The surface that the binder covered on this MarR family DNA-binding transcriptional regulator from Eubacteriales was mostly helical, with hydrophobic patches bordered by charged side chains and loops. The binder was a three-helix miniprotein of 77 residues. All structures and changes in binding came from prediction, not measurement.

Target sequence: MTVAQFGVLEILYHKGDLRICDIIERTLSTGGNMTVVIDNLEKEGLVGRYSDPNDRRASLISITEKGKKLVEEIFPKHVENISEIFDVLSSEEKQSLIKLLKKVSGVEI

Starting binder: QEEEVKEAVALLKILIAGLYLLAKEEGAEESFRGIIAYYYYKFDKKEKEGASFEELYNLGSEGIEFSFRVLRRKAEQ

Predicted starting complex, target first:
Amino acid sequence: MTVAQFGVLEILYHKGDLRICDIIERTLSTGGNMTVVIDNLEKEGLVGRYSDPNDRRASLISITEKGKKLVEEIFPKHVENISEIFDVLSSEEKQSLIKLLKKVSGVEI
Amino acid sequence: QEEEVKEAVALLKILIAGLYLLAKEEGAEESFRGIIAYYYYKFDKKEKEGASFEELYNLGSEGIEFSFRVLRRKAEQ
């Protein structure tokens, strides 16, 4: 399993059934890459697809029971616990850290 | 040398957590929940399996690179 595959499962787990365009938007991915990711997930029985009852030209992607169990195995009970390592910092110190991380990541131009 | 790699692994794990903190600030938490969960699960699993510090470093480097790409796409919106 790749991080891209897990990202799709995690979004479907929390949001329910989505079209591929919605998944791309929520994961900040690309269309060509997402098609391959979803095809591979379907091949492994982790997702399914069906016609959107509100737009028969569109398909909805759904997480399977096998996919849900995998998310529940991998996803920590409290993702916030990972970020708690920063609780020793003041609000001002956290904002300074975020500013530096923007520089390092190339987000701040 | 082994101590240097060990320290680098610890810093990479902290950096990934910091990028999740950044993602929350930028309104991209939803896009990062899976990333942070995936890499921390992989770290824990590989550590329990006795993976080398070099393997853990490569995992952390992958996590940072993927996180940077996602953050840049958010910034382009």

Mutations were always made in the binder, on the best design so far, called the parent sequence.

## Design 1

Gly18Leu/Tyr40Gly/Tyr41Val changed a glycine near target Phe86 and Leu101, and tyrosines resting on target Ile82 and Ile74. The design ranked far worse. No reliable pose emerged, perhaps because helix 2 lost aromatic packing and gained a flexible glycine.

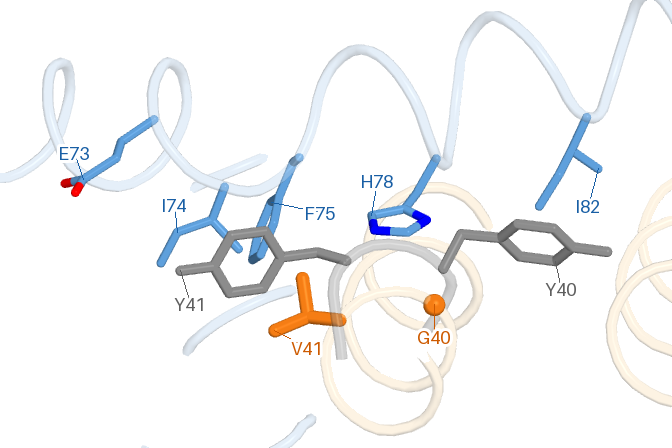
Tyr40Gly and Tyr41Val, with old side chains gray, new ones orange, and target residues, including Ile74 and Ile82, blue. Only one of the repeated predictions is pictured each time, with dashes for its possible hydrogen bonds; a bond that most other predictions lack is treated as absent in the text.

## Design 2

Ser31Ala/Gly34Pro/Tyr38Phe altered helix 2. Ser31 and Tyr38 had hydrogen-bonded to the target backbone at Arg26 and Met1, while Gly34 grazed target Phe6 and Glu10. The modelled interface improved, and this became the parent sequence. Both bonds disappeared, but Ala31 and Phe38 preserved the packing, and Pro34 settled against target Phe6, Gly7 and Glu10. Filling that space may have helped, though no mutation was tested alone.

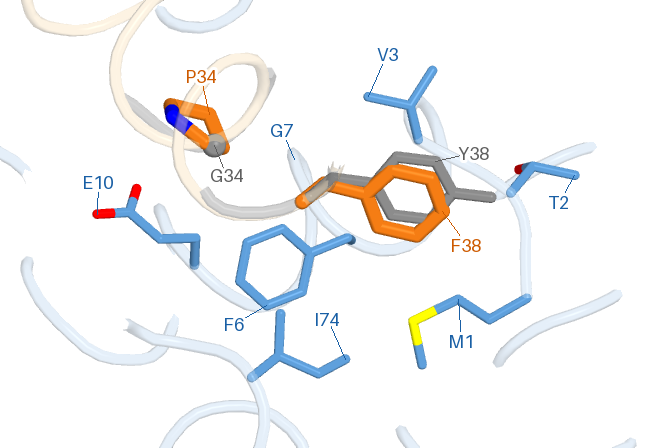
Gly34Pro and Tyr38Phe beside target Met1, Val3, Phe6 and Glu10.

## Design 3

In Glu25Asp/Ile36Val/Glu76Arg, the first two positions had touched target Ile98 and Ile82, and the third had no stable partner. Predicted binding was essentially unchanged, so the parent sequence stayed. The shorter side chains kept those contacts, and Asp25 added a salt bridge to target Lys102 without evident net benefit.

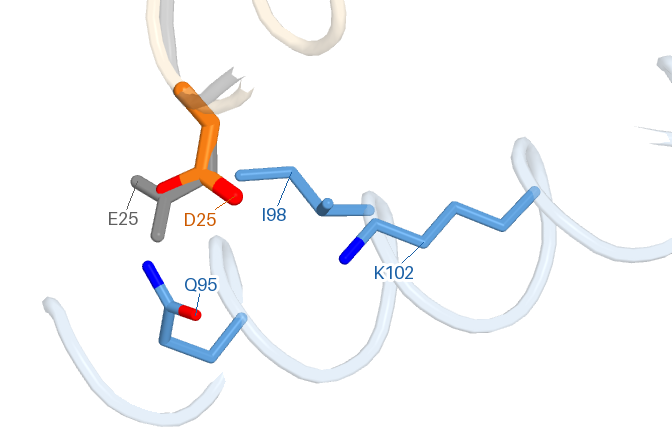
Glu25Asp near target Ile98 and Lys102.

## Design 4

Phe38Tyr/Phe66Tyr/Phe68Ile replaced two rings touching target Val3 and a third on target Val104 and Ser105. It ranked about level and was not kept. Tyr38 regained the backbone bond to target Met1, while Ile68 held only target Ser105. Position 38 apparently accepted either ring.

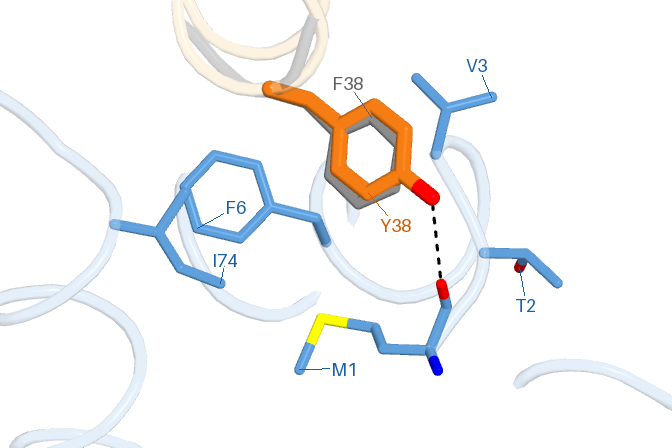
Phe38Tyr beside target Met1, Val3 and Phe6.

## Design 5

Tyr20Asn/Glu30Tyr/Ile35Ser replaced residues that had, respectively, brushed target Val79, formed salt bridges with target Lys15 and Arg26, and covered target Val3. The predicted loss was large. The binder could not be placed confidently, plausibly because charge pairing and hydrophobic contact were removed together.

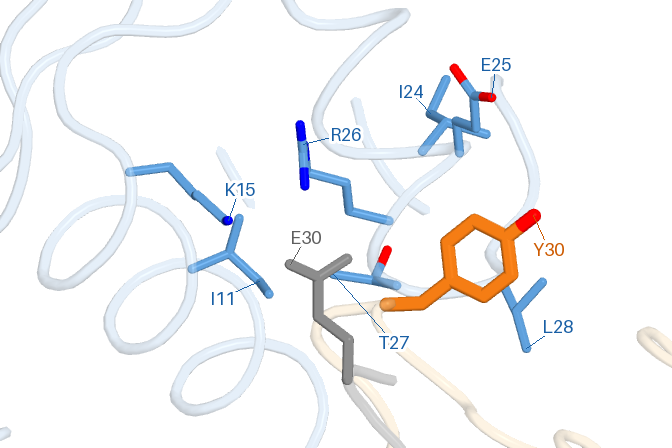
Glu30Tyr, overlaid on the parent pose, near target Lys15 and Arg26.

## Design 6

Glu30Asp/Phe38Glu/Phe66Met changed the same salt-bridging glutamate and both rings on target Val3. It was predicted to weaken binding greatly, and no dependable pose was found. Putting a charge against hydrophobic target Val3 and Phe6 was one likely cost.

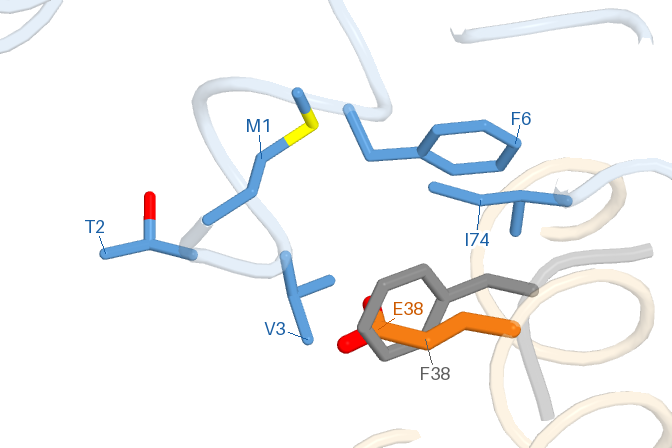
Phe38Glu with target Met1, Val3 and Phe6.

## Design 7

Before Arg33Asn/Tyr39Val/Phe68Asn, the arginine had paired with target Glu10, the tyrosine had touched target Val3, and the phenylalanine had met target Val104 and Ser105. The design ranked much worse. Its placement was uncertain, possibly because all three side chains were now too short for their partners.

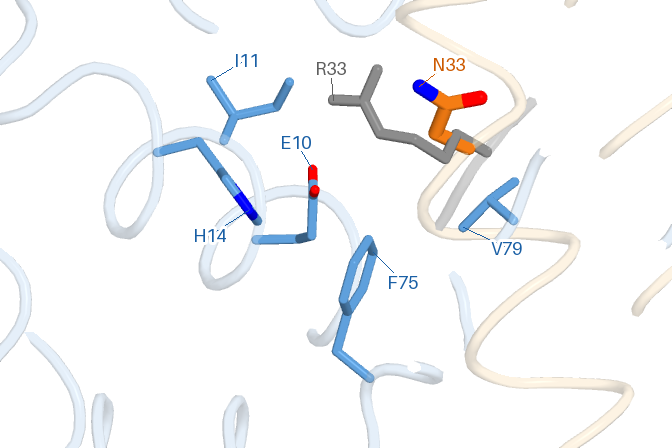
Arg33Asn near target Glu10 and Phe75.

## Design 8

Leu15Met/Ala31Ser/Phe38His affected a slight contact with target Leu101, packing on target Thr27 and Leu28, and the ring at the target's N-terminus. The modelled interface deteriorated sharply. His38 bonded to the backbone of target Met1, but Ser31 had no steady partner and binder Glu30 lost its bridge to target Lys15. Added polarity may have loosened helix 2's fit.

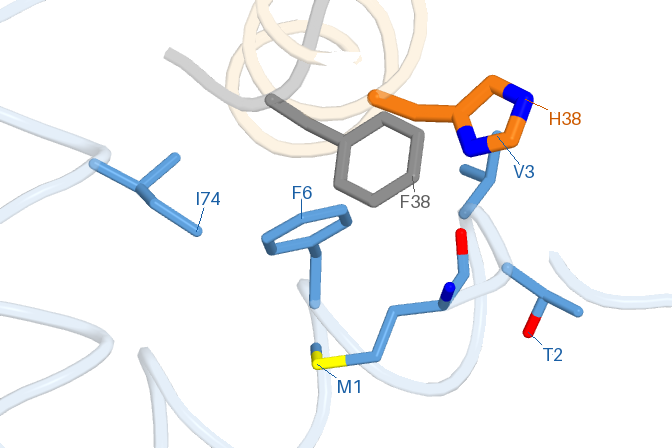
Phe38His beside target Met1, Val3 and Phe6.

## Design 9

Glu30Pro/Ala31Gly/Phe66Tyr altered the partner of target Lys15 and Arg26, its neighbour on target Thr27 and Leu28, and a ring on target Val3. A large predicted loss followed. The pose shifted, Pro30 made no lasting contact, and binder Arg33 lost its bridge to target Glu10. Adjacent proline and glycine may also have unsettled helix 2.

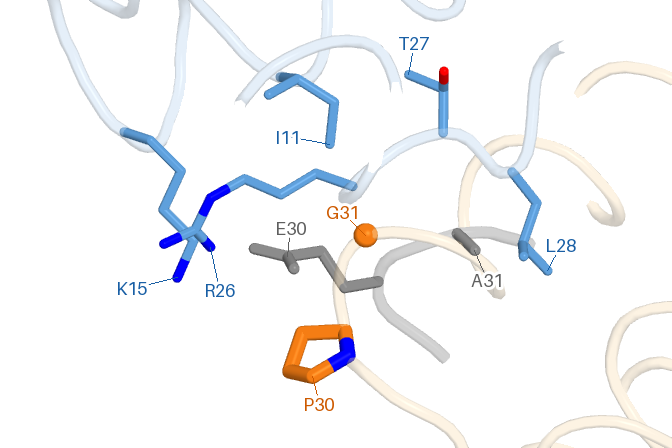
Glu30Pro and Ala31Gly near target Lys15, Arg26 and Leu28.

## Design 10

Gly18Phe/Leu21Asn/Glu26Pro changed helix 1, where Gly18 had skimmed target Phe86 and Leu101, Leu21 had covered target Phe86 and Ile98, and Glu26 had paired with target Lys102. It was predicted to diminish binding substantially. Phe18 reached target Ile98 and Leu101, but Asn21 and Pro26 disengaged, as did binder Leu22. The new ring apparently could not compensate.

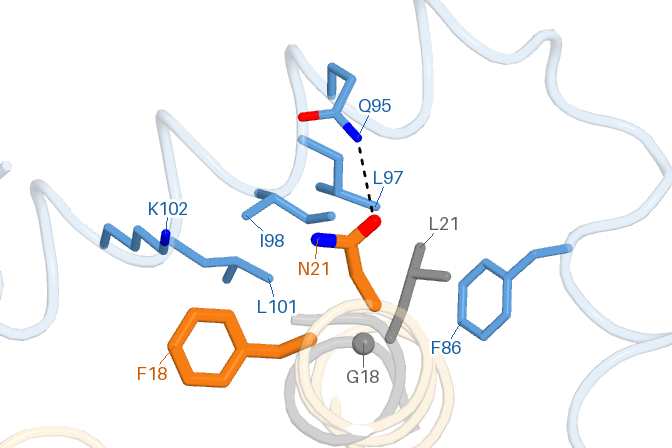
Gly18Phe and Leu21Asn facing target Phe86, Ile98 and Leu101.

## Design 11

Leu22Phe/Lys24Asn/Arg33Lys replaced a leucine on target Leu101 and Lys102, a lysine grazing target Ser83, and the arginine paired with target Glu10. The result ranked far worse. Phe22 traded target Leu101 for Ile98, and Asn24 lacked a stable contact. Lys33 stayed on target Phe75 without the salt bridge, suggesting that positive charge alone was insufficient.

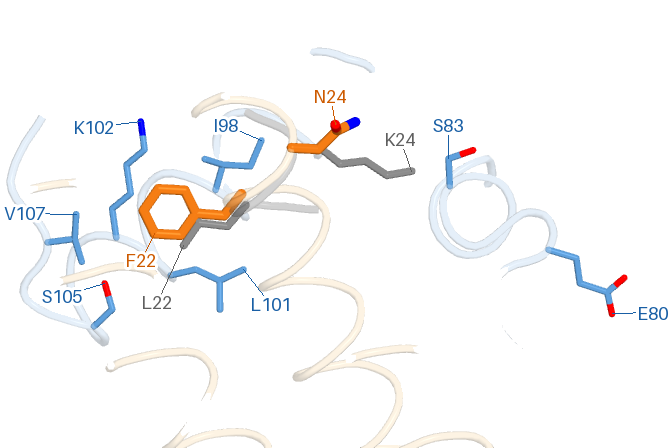
Leu22Phe and Lys24Asn with target Ser83, Ile98 and Leu101.

## Design 12

Glu30Phe/Phe38Trp/Gln77Tyr put large aromatics at positions that had bridged to target Lys15 and Arg26, covered the target's N-terminus, and brushed target Leu28. The modelled interface deteriorated markedly. Trp38 added target Ile74 and Tyr77 leaned on target Leu28, but Phe30 could not form salt bridges, a loss that may have outweighed the extra packing.

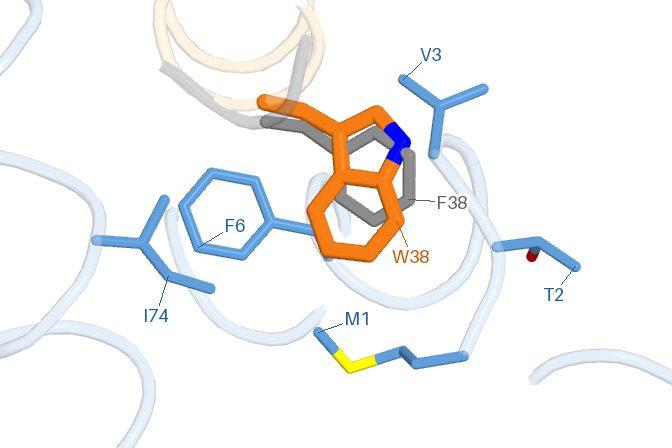
Phe38Trp beside target Val3, Phe6 and Ile74.

## Design 13

Glu26Arg/Ala37Val/Ala75Leu reversed the charge paired with target Lys102 and enlarged alanines near target Phe75 and Val107. It was predicted to weaken binding considerably. Val37 met target Phe6, Ile74 and Phe75, but binder Tyr41 lost target Glu73. Arg26 sat close to the positive target Lys102, so repulsion probably contributed.

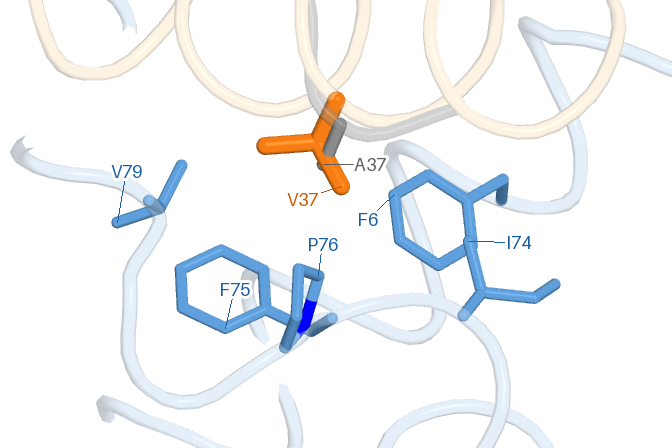
Ala37Val among target Phe6, Ile74 and Phe75.

## Design 14

Leu22Phe/Glu25His/Pro34Val changed residues lying on target Leu101, Ile98 and Gly7, respectively. The predicted loss was large. Phe22 and His25 kept their partners, but Val34 traded target Gly7 for Leu28, and binder Glu30 lost its bridge to target Lys15. Branched valine may have reseated the start of helix 2.

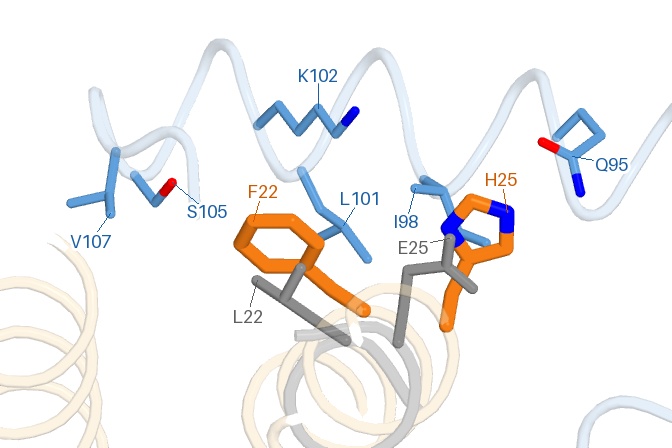
Leu22Phe and Glu25His near target Ile98, Leu101 and Lys102.

## Design 15

In Ile36Val/Tyr57Arg/Phe66Glu, Ile36 had touched target Ile82, Tyr57 had no regular target partner, and Phe66 had met target Val3. The combination was predicted to strengthen binding and became the parent sequence. Val36 contacted target Val79 and Ile82, Glu66 retained target Val3, and binder Arg73 moved its backbone bond from target Leu28 to Ser29. These small shifts did not clearly explain the gain.

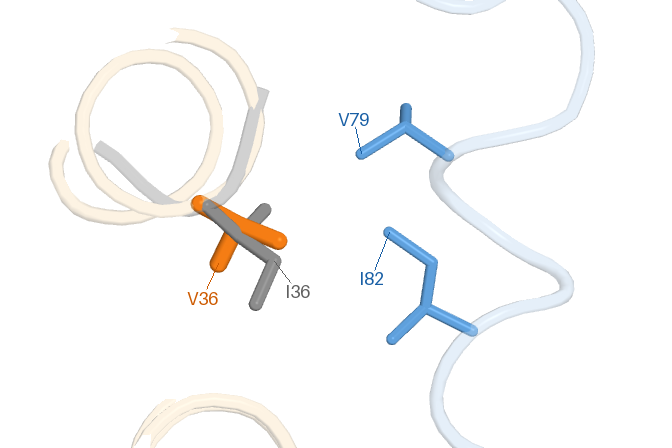
Ile36Val beside target Val79 and Ile82.

## Design 16

Ala17Ser/Arg33Lys/Lys74Leu altered an alanine on target Ile85 and Phe86, the partner of target Glu10, and a lysine on target Leu28. It ranked far worse than the new parent sequence. Ser17 kept only target Phe86, and Leu74 moved to target Ile109. Lys33 again missed the salt bridge, probably lacking arginine's reach and broad charged tip.

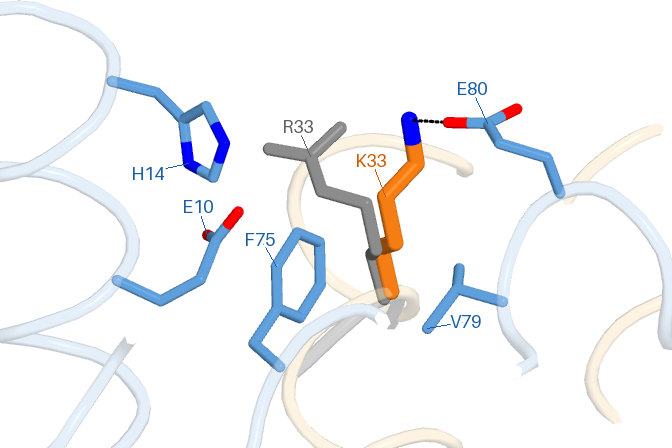
Arg33Lys near target Glu10, Phe75 and Val79.

## Design 17

Ala17Pro/Leu71Met/Arg73Leu changed that same alanine, a leucine skimming target Ser105 and Val107, and the arginine bonded to the backbone of target Ser29. The modelled interface deteriorated greatly. Pro17 touched target Ile82 and Phe86, and Met71 met target Val107, but backbone bonds from binder positions 72 and 73 vanished. Proline may also have distorted helix 1.

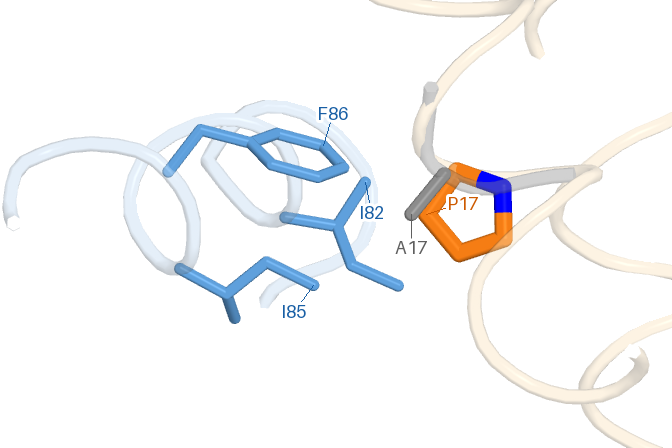
Ala17Pro facing target Ile82, Ile85 and Phe86.

## What the predictions favored

Design 15 ranked best overall, carrying Ser31Ala/Gly34Pro/Tyr38Phe together with Ile36Val/Tyr57Arg/Phe66Glu.

Final binder: QEEEVKEAVALLKILIAGLYLLAKEEGAEEAFRPIVAFYYYKFDKKEKEGASFEELRNLGSEGIEESFRVLRRKAEQ

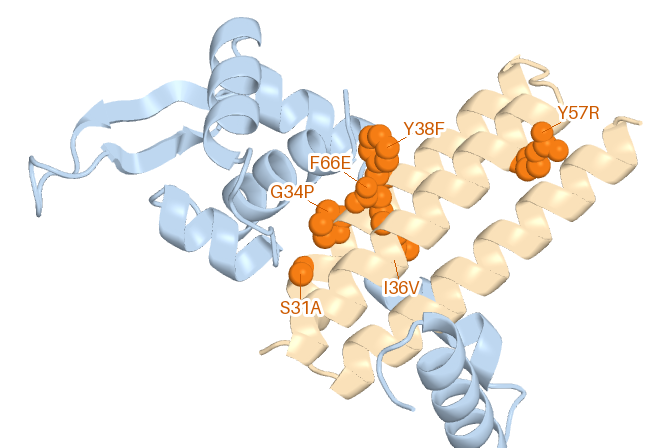
The final complex, with the target pale blue, the binder pale orange, and side chains that differ from the start as orange spheres.

Because mutations came in threes, preferences at single positions remained inferences. On binder helix 2, the predictions favored compact nonpolar residues: Ala31 on target Thr27 and Leu28, Pro34 over target Gly7, and valine or isoleucine at 36 on target Ile82. Phenylalanine or tyrosine at 38 suited target Val3 and Phe6, with binder tyrosines 39 to 41 extending the aromatic surface. On helix 1, nonpolar Ala17, Leu21 and Leu22 covered the patch around target Phe86, Ile98 and Leu101.

Around this packing, the predictions favored complementary charges: binder Glu26 for target Lys102, binder Glu30 for target Lys15 and Arg26, and arginine rather than lysine at 33 for target Glu10. Binder Arg72 and Arg73 supplied hydrogen bonds to the target backbone. The predictions disfavored designs that broke these pairings, placed polar residues at 17 or 21, put glutamate or histidine at 38, or introduced proline into helix 1.